An aspartate jutted from a helix of EutM, a bacterial microcompartment shell protein, a charged group beside a stretch of nonpolar side chains. This was the surface that the starting nanobody faced.

Target sequence: MEALGMIETRGLVALIEASDAMVKAARVKLVGVKQIGGGLCTAMVRGDVAACKAATDAGAAAAQRIGELVSVHVIPRPHGDLEEVFPISFKGDSNI

Starting nanobody: DVQLVESGGGLVQAGGSLRLSCAASGFTSSPKPEYWGRQAPGKGREWVSFIISSGSYKAYASSVKGRFTISRDNAKNTLYLQMNNLKPEDTALYYCAKITGRGPYGGSYSWGQGTQVTVSS

Here is the predicted structure of the unmutated complex.
């Protein structure tokens, strides 16, 4: 079961930089980017736990250099059939 | 610094297609994410699409998803925006951009003169 890494920023520009940094830093796939309102944006990556932690650390640093980092989360063992329950995929589904 | 030059705009009828190019010149120390934005007369800036430096993830504004495709040719150091099924509301100055610092929307960017796209009904 792949882990899930998430970064939230204020502003899309910081999120774009964080997303790029995450995939450069570790073997993760960017599986979604969403704007959720109030200037808040979220990016999600999948990979093993160590990869998600390394990716989100690098992404957080990049976000802080460019703009405002709001939060970072890593879910090591997402509950069972996550893709069947949550609409998290890497079909390029983004609401931006 | 890197200079960005947009081209490929023009006048086209609704339903038509255009391909925009953004040529980068100068030196960069590493690949960076790139994006397209647009600004219609009397309206604020609207982001259109971005691509991360590896090319493995692309995103689109909901207003253009399914009609526009972002791509990059690394050998030519050129970013593209293929625009299909164009609509009058796509009329705008289109620009490519790089992130330059902090701003009220999570960053600021600079662009060249842009390339005008005008879609007639």

Numbering runs sequentially along each chain, not by an antibody scheme. All structures and changes in binding were computed rather than measured.

At the outset, binder S53 hydrogen-bonded to that aspartate, D20. Binder P33, F50, I52 and Y57 covered the helix and a neighbouring strand, while I99 in CDR3 lay against target V13 and E17.

## Step 1: F50M and R102N

The predicted verdict on F50M with R102N was greatly reduced binding. Binder F50 had rested on target I16 and V33, while R102 only grazed target R65 and I66. The variant could not be placed reliably, leaving no new contacts to interpret.

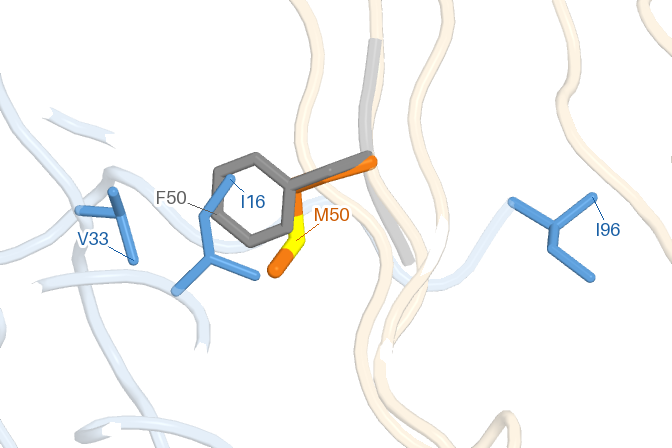
F50M near target I16, V33 and I96, with the old side chain gray, the new one orange and target residues blue. These views use one predicted model apiece and draw its polar contacts as dashes; a bond that most other predictions lack is treated as absent in the text.

## Step 2: P33Y and S53R

Under P33Y and S53R, modelled binding was far worse. Binder P33 had fitted against target I16, E17 and D20, with S53 bonded to D20. No convincing complex emerged, perhaps because the larger side chains lacked room against the helix.

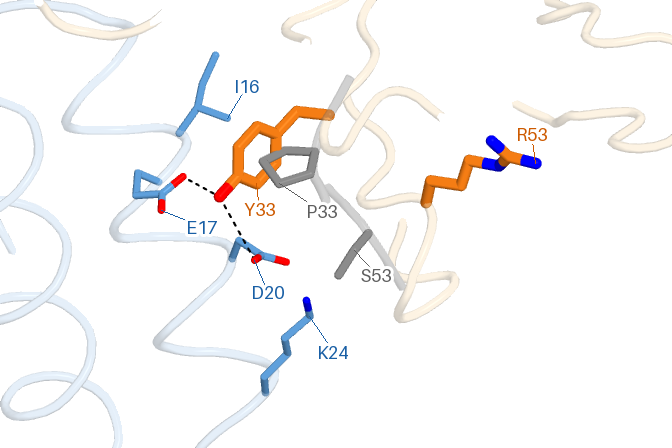
P33Y and S53R with target I16, E17, D20 and K24.

## Step 3: I52L and Y109L

Our model estimated that I52L with Y109L boosted binding. In CDR2, residue 52 shifted from target D20, V23 and L30 to S19 and D20. In CDR3, L109 reached target V13, where tyrosine had made no lasting contact. That nonpolar pairing may have helped, though neither mutation was tested alone. Both were carried forward.

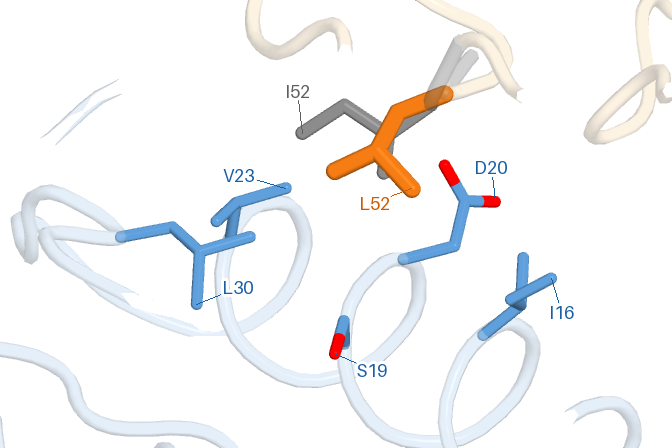
I52L among target I16, S19, D20, V23 and L30.

## Step 4: I99Y

For I99Y, the computed verdict was reduced binding, so isoleucine stayed. It had packed against target V13 and I16, whereas tyrosine lay against E17 and I66. The new contacts apparently did not repay the loss of nonpolar packing.

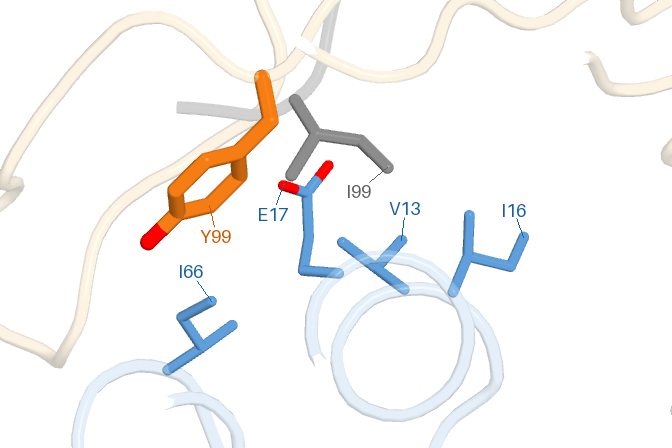
I99Y with target V13, I16, E17 and I66.

## Step 5: S53Q and G106I

With S53Q and G106I, predicted binding was worse. Binder Q53 kept the backbone hydrogen bond to target D20 but lost serine's other bonds to D20 and K24, and binder I106 merely brushed target I66. Binder P33 also left target I16 and D20, and binder E34 approached the like-charged target E17. A salt bridge from binder K65 to target D93 seemingly could not compensate.

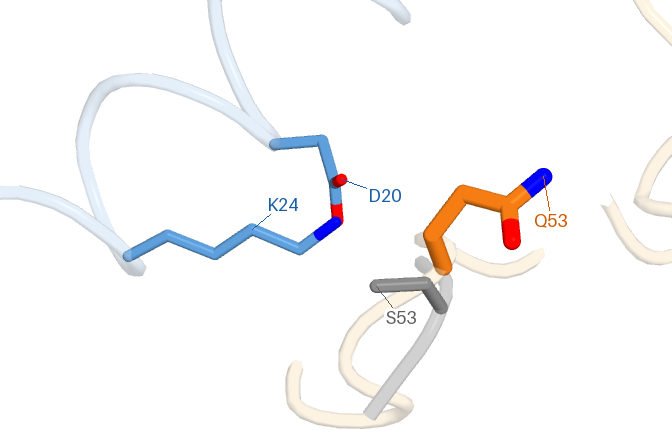
S53Q beside target D20 and K24.

## Step 6: S53H and G106Y

Our model estimated that S53H with G106Y sharply diminished binding. Histidine kept none of serine's hydrogen bonds to target D20 and K24, tyrosine hardly reached target R65, and binder L52 lost target S19. I suspected that only a small polar residue fitted at 53, although the paired mutation left this unproven.

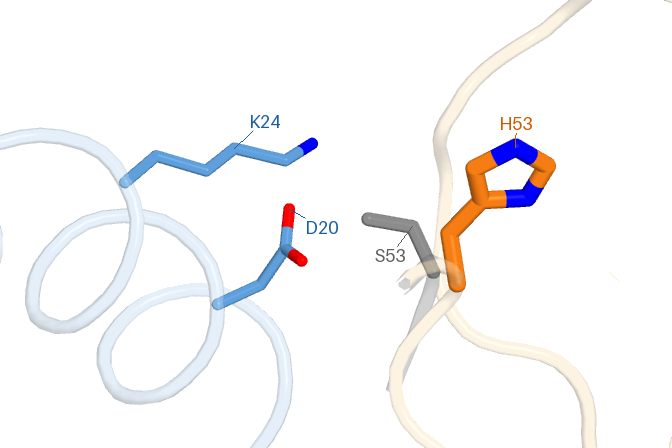
S53H beside target D20 and K24.

## Step 7: T100L and G107P

The predicted verdict on T100L with G107P was improved binding. Binder G107 had skimmed target I66, but proline packed against both V13 and I66, and may also have stiffened CDR3. Binder R102 gained a hydrogen bond to the target Q64 backbone and contact with R65, while binder K65 paired with target D93. Binder residue 100 had no stable contact either way, though an indirect contribution remained possible. Both mutations joined the best design so far.

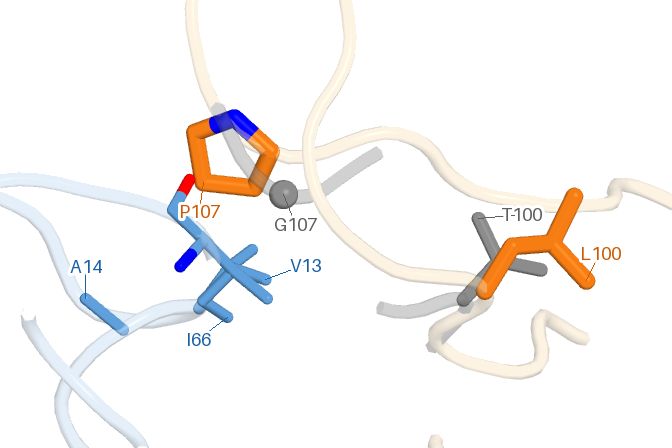
G107P and T100L with target V13, A14 and I66.

## Step 8: F50W and R102S

Under F50W and R102S, computed binding was worse. Tryptophan held target I16 and V33 but exchanged I96 for L12. Serine still touched target R65, but lost I66 and arginine's bonds to the Q64 and G67 backbones. Binder Y57 also lost its bond to target S94. Either mutation could have been responsible.

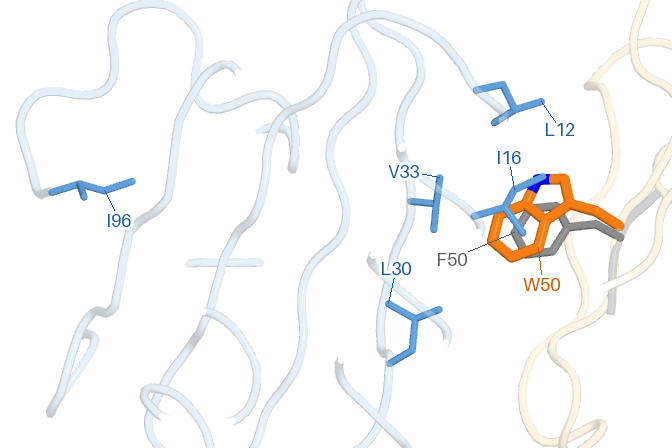
F50W among target L12, I16, L30, V33 and I96.

## Step 9: S29F and Y57F

Our model estimated that S29F with Y57F left binding about the same, and neither was kept. Binder residue 29 stayed out of steady contact. Binder F57 gave up the hydrogen bond to target S94 but retained L30 and V33 and added G32 and G92, suggesting that the ring mattered more than its hydroxyl.

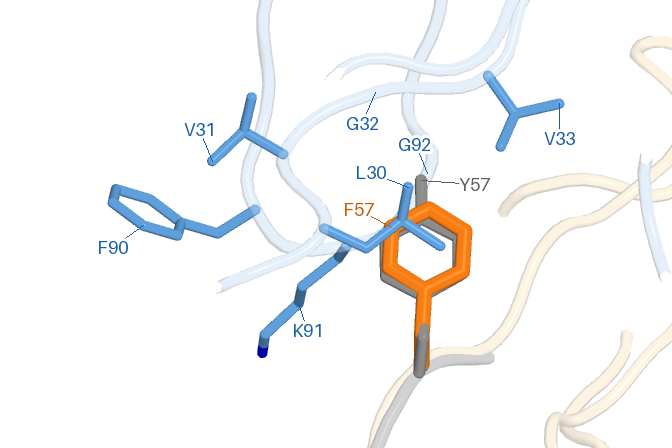
Y57F with target L30 through V33 and F90 through G92.

## Step 10: K58T and I99R

The computed verdict on K58T with I99R was much weaker binding. Binder K58 had scarcely met target S94, whereas I99 had sat on target V13 and I16. A charge on that nonpolar patch was a plausible cause, but there was no trustworthy pose to check.

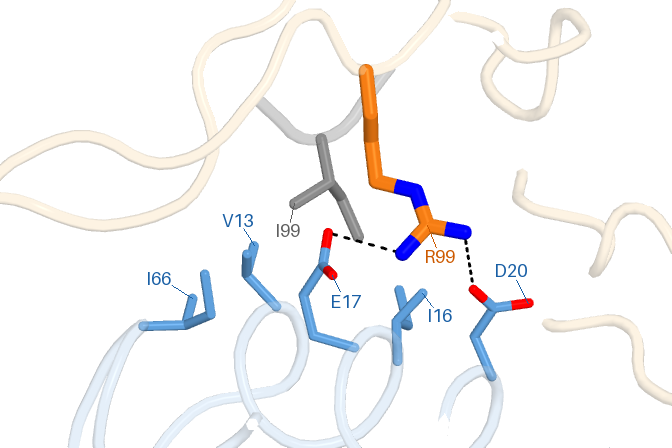
I99R with target V13, I16, E17, D20 and I66.

## Step 11: I99Y

Under I99Y, predicted binding was now better, and the mutation was kept. Tyrosine again left target I16 and reached E17 and I66, but this time it also held V13. The gain came despite binder L52 losing target S19 and binder R102 losing target R65. Only T100L and G107P distinguished this background from step 4, so the altered loop probably presented the ring more favorably.

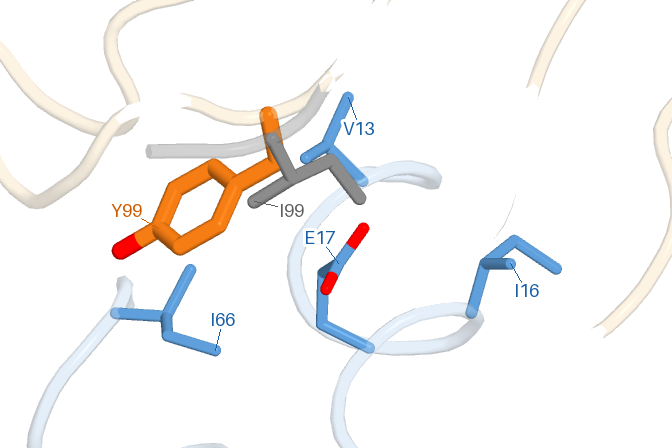
I99Y with target V13, I16, E17 and I66.

## Step 12: L52R

Our model estimated that L52R severely diminished binding. Leucine had nestled against target D20, V23 and L30, and the arginine variant found no dependable placement. Despite the nearby aspartate, this largely nonpolar spot seemed unsuited to a long, charged side chain.

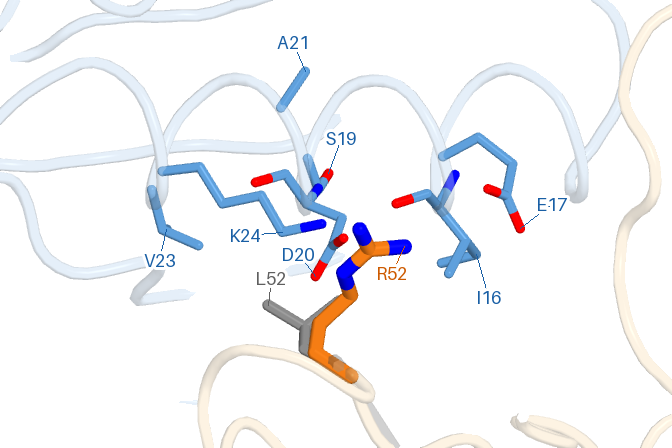
L52R laid onto the earlier design's pose, with target residues including S19, D20, V23 and K24.

## Step 13: E34I

For E34I, the predicted verdict was essentially unchanged binding. Neither side chain at this CDR1 position engaged the target consistently, and binder P31 lost its backbone bond to target K24 at little apparent cost. Glutamate stayed.

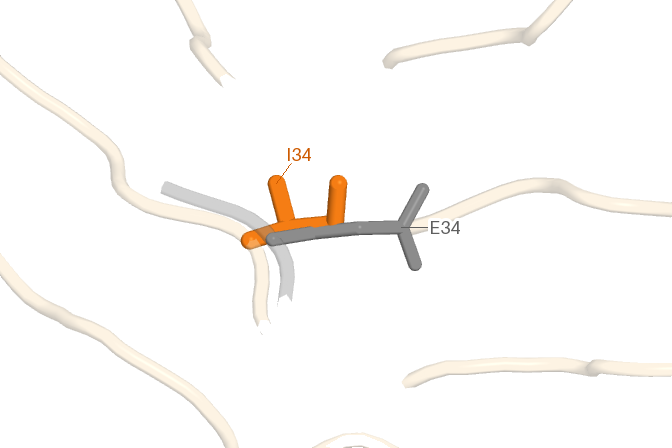
E34I, with no target residue close enough to be drawn.

## Step 14: S29F and P31S

Under S29F and P31S, modelled binding was largely unaffected, and neither was adopted. Binder F29 found no steady partner, and S31 kept the bond to target K24, which ran through the binder's backbone. Elsewhere, binder W47 gained target I96 while binder L52 lost target V23.

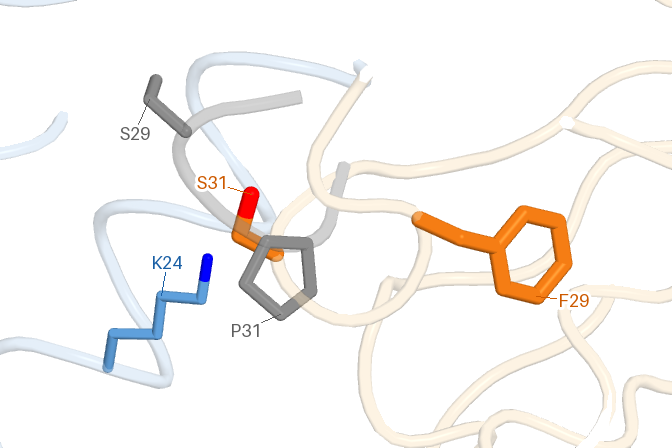
P31S and S29F with target K24.

## Step 15: K32H and S108I

Our model estimated that K32H with S108I hardly changed binding. Histidine hydrogen-bonded to target E17, which lysine had only grazed, and binder residue 108 remained uninvolved. Binder R102 gained a bond to the target R65 backbone, but binder K65 lost target D93 and binder Y99 lost target V13. These changes may have cancelled out, and the pair was dropped.

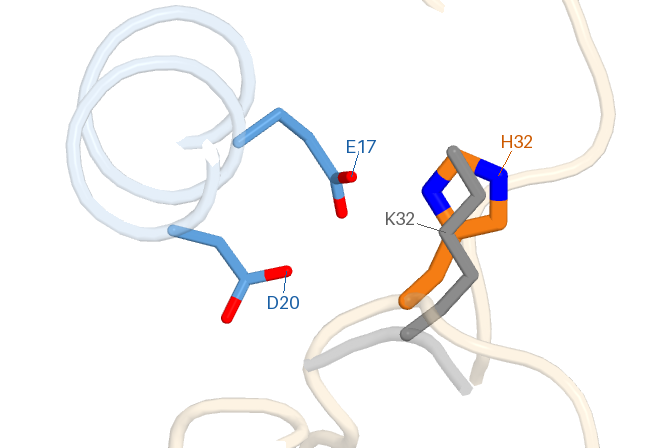
K32H beside target E17 and D20.

## Step 16: F50Y

The computed verdict on F50Y was reduced binding. The ring kept target I16 and I96 but lost V33, while binder Y57 and Y99 slipped off target V31 and V13, respectively. The added hydroxyl probably sat poorly in these hydrophobic surroundings.

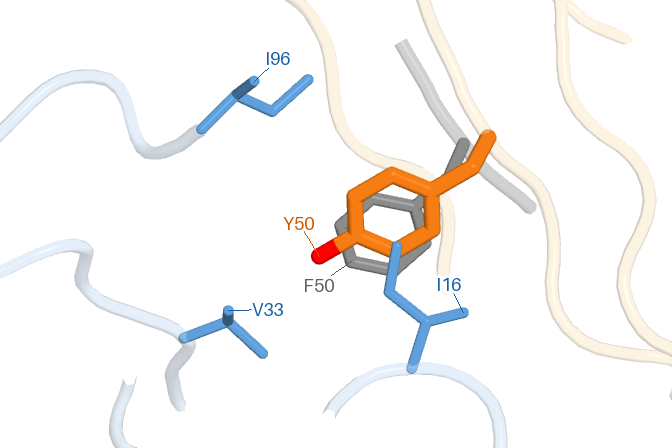
F50Y with target I16, V33 and I96.

## Step 17: P31S and G106N

With P31S and G106N, predicted binding was worse. Serine preserved the backbone bond to target K24, but asparagine lost glycine's light touch on target I66. Binder K65, Y99 and R102 lost target D93, V13 and I66, respectively. Since P31S had been tolerated in step 14, a disturbed CDR3 seemed plausible, though G106N was never tested alone.

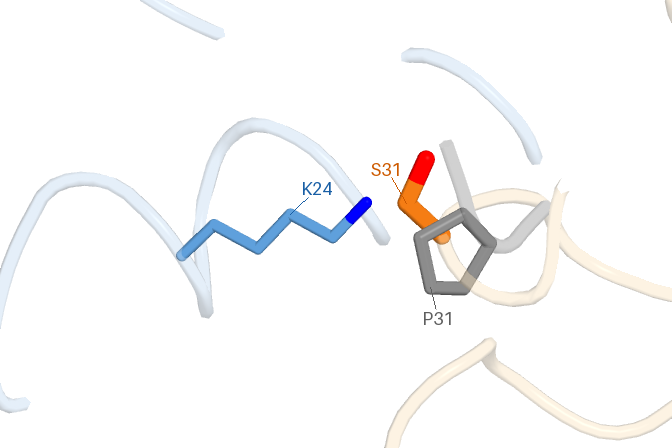
P31S beside target K24.

## The resulting design

The best design overall came from step 11 and carried I52L, I99Y, T100L, G107P and Y109L. It was predicted to bind far better than the start, with a confidently modelled interface.

Final nanobody: DVQLVESGGGLVQAGGSLRLSCAASGFTSSPKPEYWGRQAPGKGREWVSFILSSGSYKAYASSVKGRFTISRDNAKNTLYLQMNNLKPEDTALYYCAKYLGRGPYGPSLSWGQGTQVTVSS

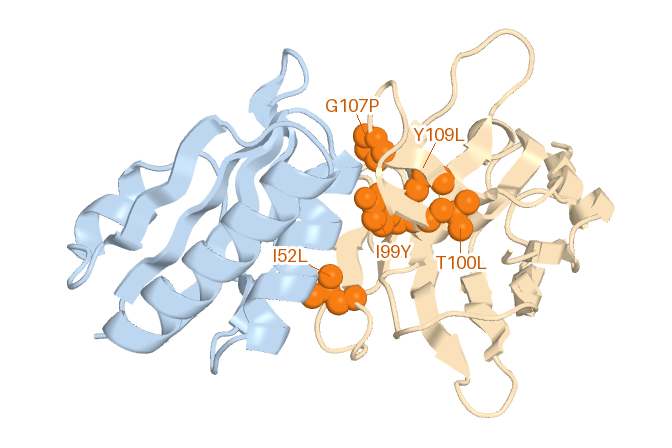
The final complex, with the target pale blue, the binder pale orange and side chains that differ from the start as orange spheres.

The predictions favored a mostly nonpolar grip around a small polar anchor. In CDR2, that meant phenylalanine at 50 against target I16, V33 and I96, leucine at 52 against target V23 and L30, and an aromatic ring at 57 along the strand. Serine at 53 supplied the hydrogen bonds to target D20 and K24, with binder P33 lying close against the same helix.

In CDR3, they favored covering target V13 and I66 with proline at 107, leucine at 109 and tyrosine at 99, the last only once the loop carried L100 and P107. Binder positions 29, 34 and 108 seemed to offer little.

The clearest things to avoid were a hydroxyl on the ring at binder position 50 and arginine at 52. Less certainly, because the mutations came in pairs, the predictions also disfavored other replacements for binder F50, larger residues at 33, 53 and 106, arginine at 99 and shorter side chains at 102.